# Fitting a nanobody to a glyoxalase

How does a binder cover a surface where aromatic rings lie beside acidic side chains? Nonpolar groups gain from burial, while charges resist losing their water. This site, on a glyoxalase from Actinomycetes, presents both on strands bordered by loops.

Target sequence: MASPARGKVTWFELASSDVARAAEFYGELFGWEFNGDVDIYLAASPVEGGIAGGIIPATPDVGSYATFGVEVDDVDDTYARALDKGATSVVAPTDNPGGVRSAYLRDADGSLFAIYRFGASSS

Starting nanobody: QLQLVESGGGLVQAGGSLRLSCTASGSNFDMGWFRQGPGKEREFVAVIRWSGGSTYYVDSVKGRFTISRDNAKNTLYLQMNSLKSEDTAVYYCAAGASLLSGYWAYWGKGTRVTVSS

Structure prediction before any mutation:
Amino acid sequence: MASPARGKVTWFELASSDVARAAEFYGELFGWEFNGDVDIYLAASPVEGGIAGGIIPATPDVGSYATFGVEVDDVDDTYARALDKGATSVVAPTDNPGGVRSAYLRDADGSLFAIYRFGASSS
Amino acid sequence: QLQLVESGGGLVQAGGSLRLSCTASGSNFDMGWFRQGPGKEREFVAVIRWSGGSTYYVDSVKGRFTISRDNAKNTLYLQMNSLKSEDTAVYYCAAGASLLSGYWAYWGKGTRVTVSS
């Protein structure tokens, strides 16, 4: 059976209970610049050689975290295969308004990860 | 703070072509185009990835529209060919996407494209 394409980590994401304070911390520590809406999402300006990412508000259900996203060819197929291999769903595949389909999962040991694809349409 | 300024909109006949530009002040973001037609919700059109330059399109424009960028000029482009009346919309440049949620942190004010039949 052919292996899937080798997945790249192309996204990092922090969830924080105080997004503005987190942005200040990482800005002072690493010189990151942040832009956006503290109530929704602050984008970190990419650093050469790094990956894109940002900070979102934590929710009570999931809490604070640091995680990553893998760009995949088919979010629904990858999600189903992950569940079959012992992952659990955190957010089922969802078409987001900005042209991204994504899902969040925990592996069998509870580590959070996400998968996504641009293109808006999931077929 | 990143500033996005679109230009190049106008009136064009169906079947025609138009090229939109968006100048951005000095940031290395993934960038995209969105549009909002009369009485419709804003929709994703195309994105170009900063790293690697991969491009993605909504199905309705695939093969007709081409997104590109010139990093030396900090300018994003959308070449629109074989225009249809359904392409009539205000076109927005955007940057700083959350790749998991699809929220975009920066938006231009838009440029109007009208495709007459």
């Amino acid at each position: 059976m052919a292996s899937p394409a080798r997945g790249k980590v192309t996204w990092f994401e922090l969830a924080s209970s105080d997004v503005a304070r987190a942005a200040e911390f990482y800005g002072e520590l690493f010189g990151w610049e942040f832009n956006g809406d503290v109530d929704i999402y602050l984008a970190a300006s990419p650093v050469e050689g790094g990956i894109a990412g940002g900070i979102i508000p934590a929710t009570p259900d999931v809490g604070s975290y640091a995680t990553f996203g893998v760009e995949v060819d088919d979010v629904d197929d990858t999600y189903a295969r992950a569940l079959d291999k012992g992952a659990t769903s955190v957010v089922a595949p969802t078409d987001n308004p900005g042209g991204v389909r994504s899902a969040y999962l925990r592996d069998a040991d509870g580590s959070l990860f996400a998968i996504y694809r641009f293109g808006a349409s999931s077929s | 703070q990143l500033q996005l300024v679109e230009s190049g909109g106008g009136l064009v006949q169906a079947g025609g072509s138009l090229r939109l530009s968006c100048t951005a002040s000095g940031s290395n973001f993934d960038m995209g185009w969105f549009r909002q037609g009369p009485g419709k919700e804003r929709e994703f059109v195309a994105v170009i990835r900063w790293s690697g330059g991969s491009t993605y399109y909504v199905d309705s424009v695939k093969g007709r529209f081409t997104i590109s960028r010139d990093n030396a000029k900090n300018t994003l482009y959308l070449q629109m060919n074989s225009l249809k009346s359904e392409d009539t919309a205000v076109y927005y440049c955007a940057a700083g996407a959350s790749l998991l949620s699809g929220y975009w942190a920066y938006w231009g004010k838009g440029t109007r494209v009208t495709v007459s039949s």

Every structure here, and every rise, fall or tie in binding, is computed rather than measured. Numbering is sequential along each chain. Each candidate mutates the baseline, the best nanobody so far.

## F29Y, A97G, L99P, S101T

Problem: What follows from adding a hydroxyl to one loop and reshaping another?

Solution: Computed binding goes up, making this the baseline. Y29 keeps phenylalanine's packing against target S45 and P46, reaches A43, and hydrogen-bonds to N35 and S45. P99, like leucine, covers target W11, Y116 and F118. The backbone bond to target Y41 shifts from binder position 97 to 96, while two bonds to target G98 disappear. No mutation earns the credit alone.

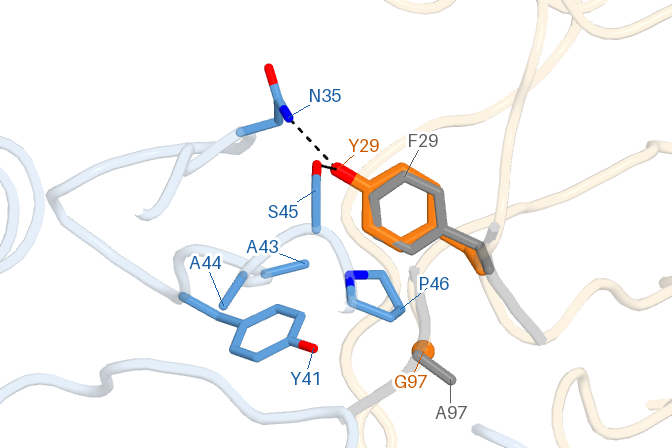
F29Y and A97G near target N35, Y41 and S45, with old side chains gray, new ones orange and target residues blue. In every panel, a dashed line is a polar contact in that particular model; only those that persist from model to model count as bonds in the text.

## D30L, L100R, Y103F

Problem: How does a more positively charged candidate fare?

Solution: Predicted affinity decreases sharply, and no reliable pose emerges. The baseline's L100 nestles among target W11, E13, Y104, A114 and Y116. Arginine may suit this largely nonpolar pocket poorly, despite the glutamate.

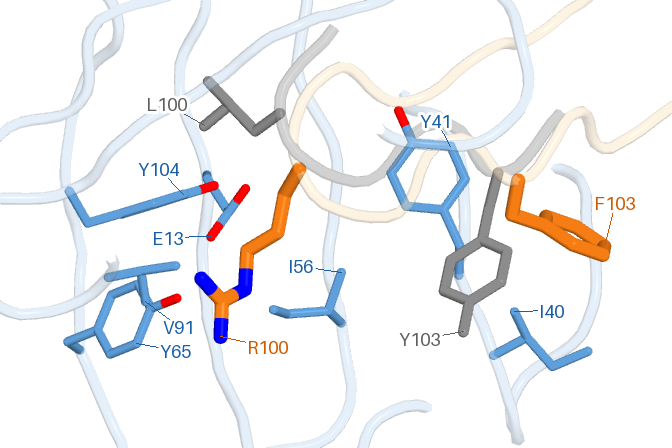
L100R and Y103F with target E13, I40, Y41 and Y104.

## Y56H, G97R, G102L, Y106K

Problem: What if two tyrosines and two glycines change together?

Solution: The predicted effect is strongly negative. The tyrosines offer hydrogen bonds to target E71 and N35, and the glycines may allow tight turns, but without a dependable complex the cause stays open.

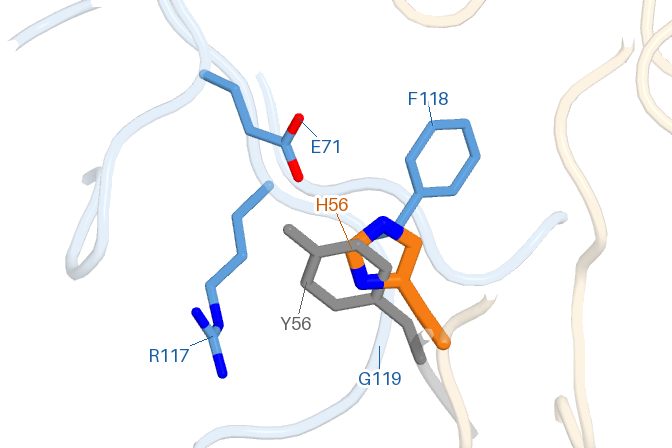
Y56H beside target E71 and F118.

## N28T, W50Y, Y106I

Problem: What comes of three somewhat smaller side chains?

Solution: Predicted affinity increases, and all three carry forward. I106 gives up tyrosine's hydrogen bond to target N35 but still rests against it, while the binder's L2 backbone gains a bond there. Binder A105 now meets target Y41. Positions 28 and 50 make little or no contact, so the benefit may be indirect.

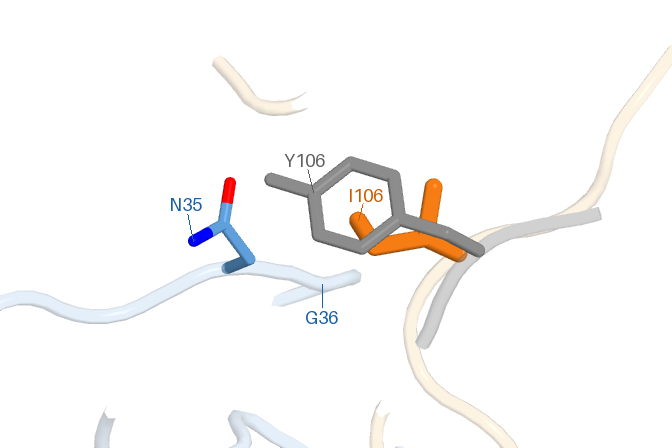
Y106I beside target N35 and G36.

## P99L, W104R, A105S

Problem: Suppose leucine returns at 99, alongside two more polar residues?

Solution: Computed binding goes down steeply, leaving no trustworthy pose. In the baseline, P99 covers the target's aromatic rings and A105 touches target Y41. Leucine fits in the starting design, so suspicion falls on the other mutations or the combination.

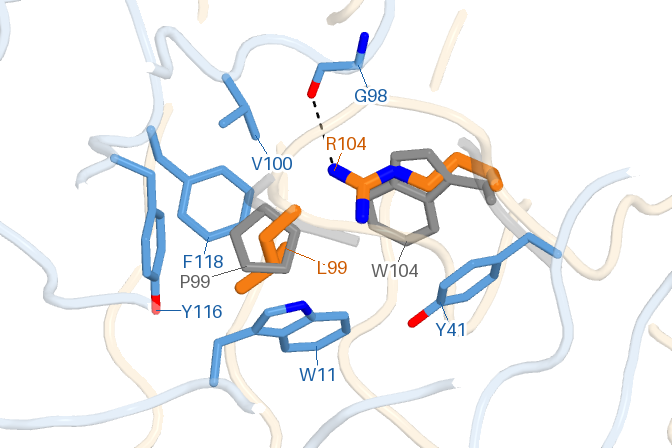
P99L and W104R with target W11, Y41 and F118.

## S54T, S98P, L100D

Problem: How does the long binding loop respond to an acid and a second proline?

Solution: The predicted effect is negative. D100 trades leucine's pocket contacts for a place near target E13, where like charges probably repel. P98 still touches target W11 and Y41 but loses serine's backbone bond to Y41. Binder position 54 remains off the interface.

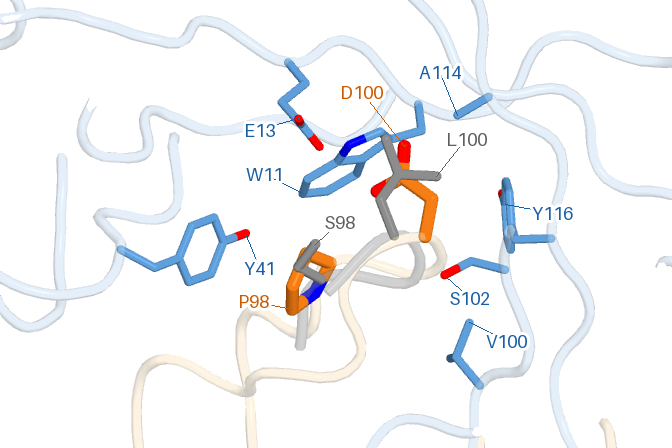
L100D and S98P with target W11, E13 and Y41.

## Y103K, W104Y

Problem: What happens when neighboring aromatics become lysine and tyrosine?

Solution: Computed binding goes up, and both join the baseline. K103 lies against target I40 and Y41 as tyrosine does, plausibly through its hydrocarbon stem. Binder position 104 only grazes the target either way. These local contacts hardly explain the gain, though binder T28 now packs against target P46.

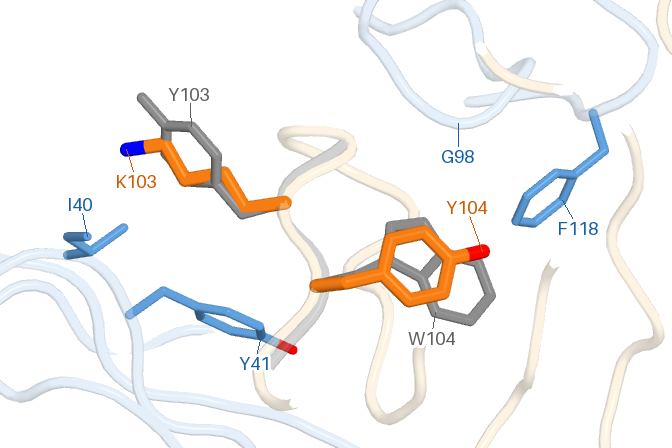
Y103K and W104Y near target I40, Y41 and G98.

## Y29L, G97A, P99T

Problem: What do leucine, alanine and threonine bring to these loops?

Solution: A large decrease in predicted affinity results. Y29 spans target N35 and A43 through P46, whereas L29 reaches only A43. T99 loses proline's contact with target F118. Either loss could contribute.

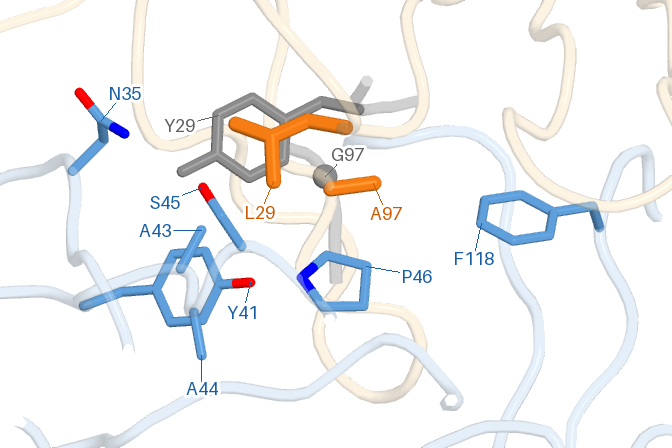
Y29L and G97A with target N35, Y41 and A43.

## Y29R, Y104L

Problem: And if two tyrosines give way to arginine and leucine?

Solution: Computed binding goes far down. R29 retains only target P46, losing the hydrogen bonds to N35 and S45. Binder position 104 stays peripheral, which suggests, without proving, that arginine is the costlier change.

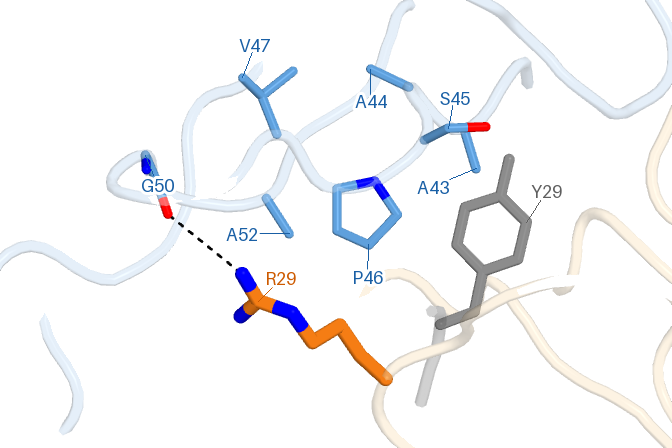
Y29R near target S45 and P46.

## Y29T, L100V, K103Y

Problem: What about two small branched residues and a restored tyrosine?

Solution: Predicted affinity is essentially unchanged, so the baseline stands. T29 loses tyrosine's hydrogen bonds but touches target P46 and A52. V100 keeps target W11, Y104 and A114, plus its backbone bonds to N96 and S102. Y103 shares lysine's partners. Tyrosine at 29 is apparently replaceable.

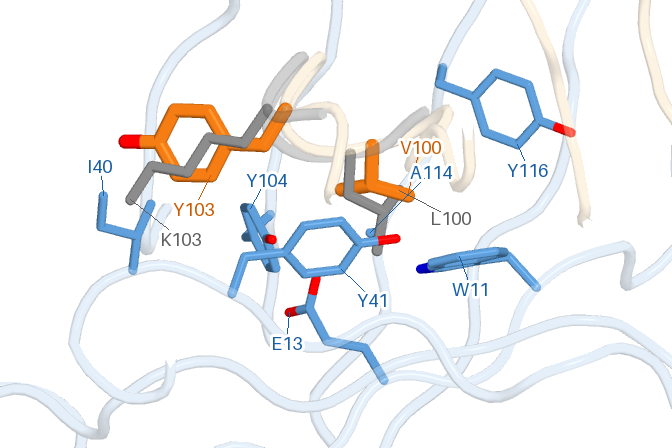
L100V and K103Y with target W11, Y41 and A114.

## Y29G, P99T, L100F, I106W

Problem: What if aromatic bulk leaves position 29 and appears at 100 and 106?

Solution: The predicted effect is heavily negative. G29 scarcely reaches the target, and T99 again lacks target F118. F100 occupies the pocket but loses target Y116, while W106 merely keeps target N35. Thinner coverage of the target's rings may contribute.

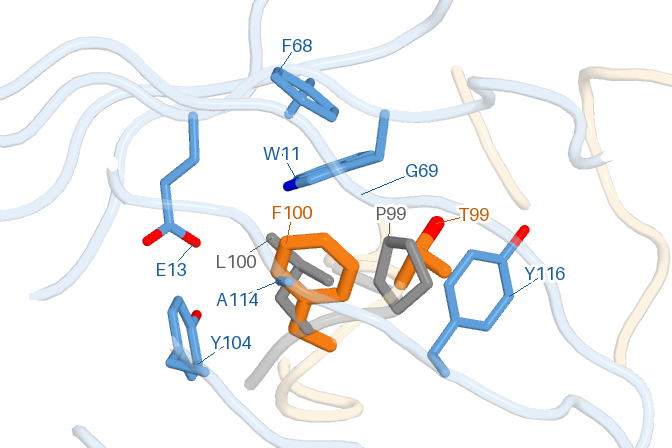
L100F and P99T with target W11, Y104 and Y116.

## Y29L, G96I, K103Y, I106H

Problem: How does a candidate fare when its mutations give position 96 a side chain?

Solution: Predicted affinity decreases greatly. I96 touches target N35 and A43 but forfeits glycine's backbone bond to Y41, a target residue that Y103 also misses. H106 moves from target N35 to G36, and L29 lacks tyrosine's hydrogen bonds. The blame cannot be separated.

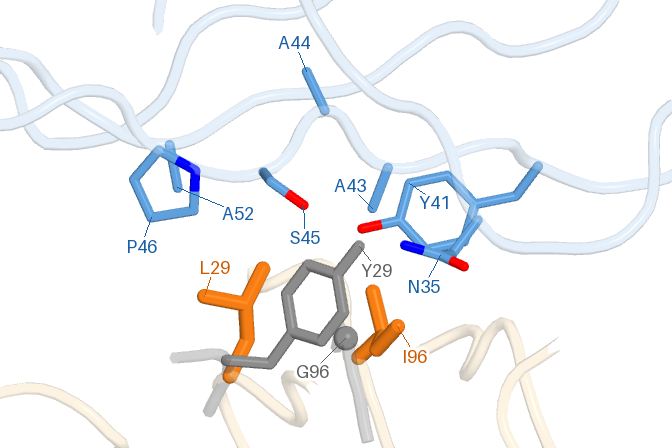
Y29L and G96I near target N35, Y41 and A43.

## R49A, L100Y, I106S

Problem: Suppose one side chain grows while two shrink?

Solution: Computed binding goes down sharply. Y100 keeps leucine's contacts and adds a bond to the backbone of target G69. However, A49 abandons the salt bridge to target E71, and S106 only brushes target N35. Extra pocket contacts evidently guarantee nothing.

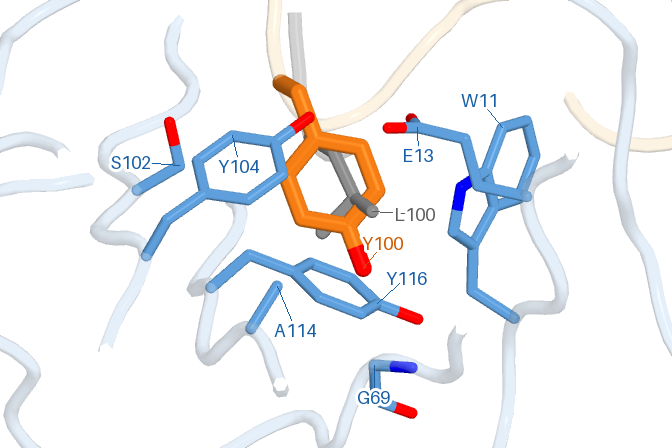
L100Y among target W11, G69 and Y116.

## T28F, S98F, G102W

Problem: What do three new aromatic residues do?

Solution: Their predicted effect is strongly negative. F98 leaves serine's partners, target W11 and Y41, for F118. F28 switches from target P46 to N35, which binder Y29 releases, and W102 leans on target P97. The bulk seems to displace the loops.

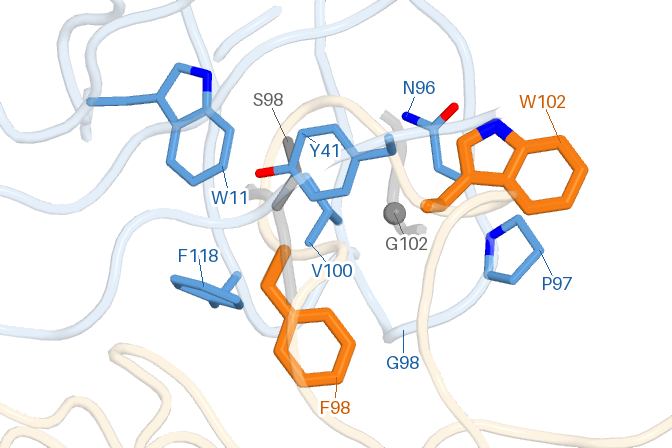
S98F and G102W with target W11, P97 and F118.

## S98T, G102F

Problem: What about threonine and phenylalanine at two of those positions?

Solution: Predicted affinity decreases steeply. T98 preserves serine's packing, and F102 presses on target P97, G98 and V100, which glycine only skims. That spot may need glycine's small size or flexibility, although binder Y29 also loses contacts.

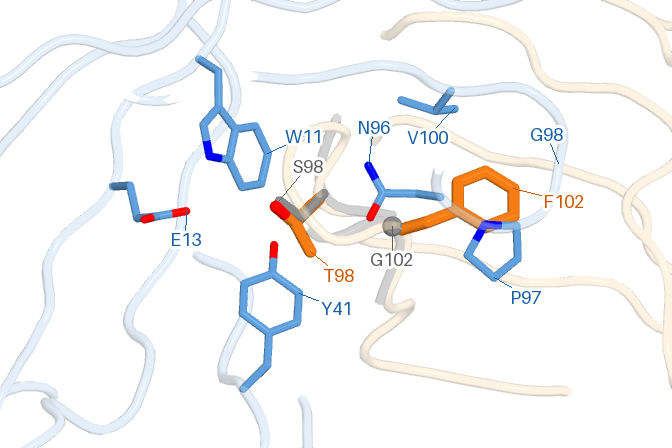
G102F and S98T with target Y41, P97 and V100.

## R49Y, P99L, K103R

Problem: What if arginine leaves 49 and appears at 103, with leucine at 99?

Solution: Computed binding goes a long way down. Y49 keeps target F118 but cannot form the salt bridge to E71. L99 loses target F118, and R103 largely withdraws from target I40 and Y41. Each mutation surrenders something.

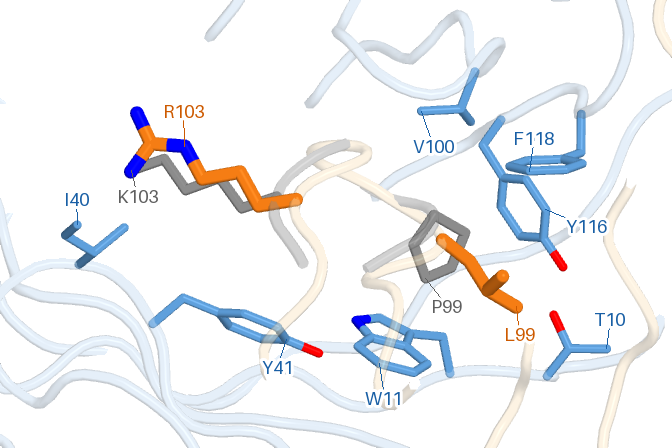
P99L and K103R with target I40, Y41 and F118.

## R49V, P99E, L100Q

Problem: How does a polar loop tip combine with valine at 49?

Solution: The predicted effect is very negative. E99 hydrogen-bonds to target T10 and Y116, and Q100 to target E13 and Y104. These bonds may not repay the cost of burying polar groups where proline and leucine sat. V49 also loses the salt bridge.

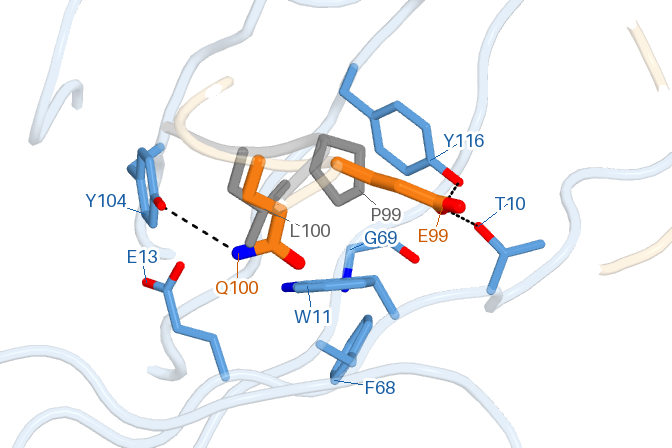
L100Q and P99E with target T10, E13, Y104 and Y116.

## Y29N, S51V, G52D

Problem: What follows from asparagine at 29 and two mutations in the second binding loop?

Solution: Predicted affinity increases, and this becomes the baseline. N29 exchanges tyrosine's whole network for contact with target A52. V51 reaches target T10, where serine has no stable partner, while D52 stays clear. Binder R49 adds packing against target Y116, and binder A105 against target N35. These gains may outweigh the loss, but none is isolated.

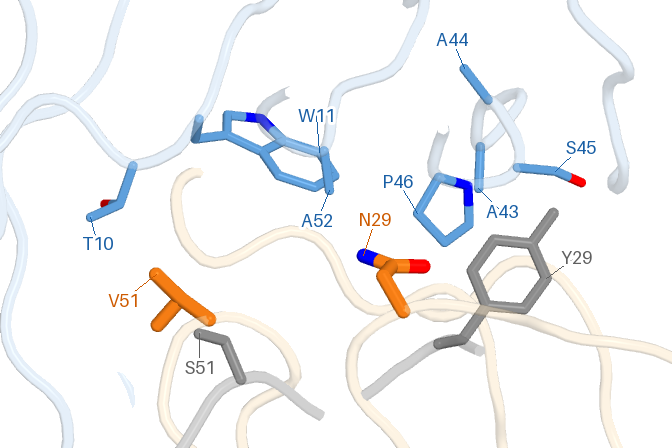
Y29N and S51V with target T10, S45 and A52.

## N29G, R49L, G102K

Problem: Suppose a positive charge moves from 49 to 102, with glycine at 29?

Solution: Computed binding goes down heavily. L49 keeps target F118 but loses E71 and Y116, and G29 loses target A52. K102 settles against target N96 and P97, perhaps disturbing the loop, since binder L100 loses its backbone bond to N96.

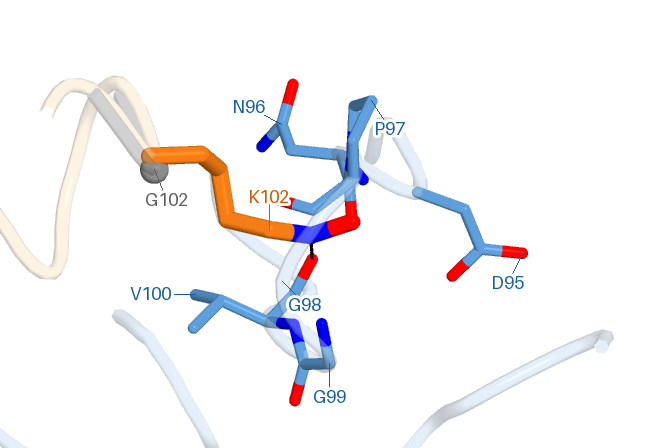
G102K beside target N96 and P97.

## What this target wants

The best design carries N28T, F29N, W50Y, S51V, G52D, A97G, L99P, S101T, Y103K, W104Y and Y106I. Its predicted binding is far stronger than the start's, and its interface is modelled with confidence.

Final sequence: QLQLVESGGGLVQAGGSLRLSCTASGSTNDMGWFRQGPGKEREFVAVIRYVDGSTYYVDSVKGRFTISRDNAKNTLYLQMNSLKSEDTAVYYCAAGGSPLTGKYAIWGKGTRVTVSS

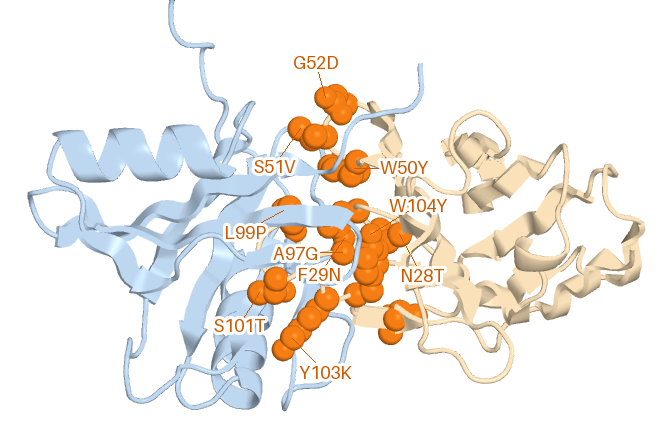
The final complex, with the target pale blue, the binder pale orange and side chains that differ from the start as orange spheres.

Because every candidate combines mutations, preferences at single positions are inferences. The predictions favor a compact, nonpolar loop tip: binder P99 over target W11, Y116 and F118, and binder L100 in the adjoining pocket, its backbone bonded to target N96 and S102. Valine appears tolerable at 100, whereas charged, polar and aromatic replacements all accompany lower computed binding.

They also favor binder R49 paired with target E71, since every candidate lacking that arginine fares far worse. Binder positions 96, 97 and 102 do best as glycine, and 98 as serine. Around this core, binder K103 covers target I40 and Y41, binder I106 meets target N35, and binder V51 meets target T10. Position 29 accommodates tyrosine, threonine or asparagine, all polar and uncharged, in suitable company.

The predictions discourage breaking the salt bridge, crowding the long loop's small residues and placing an acid beside target E13.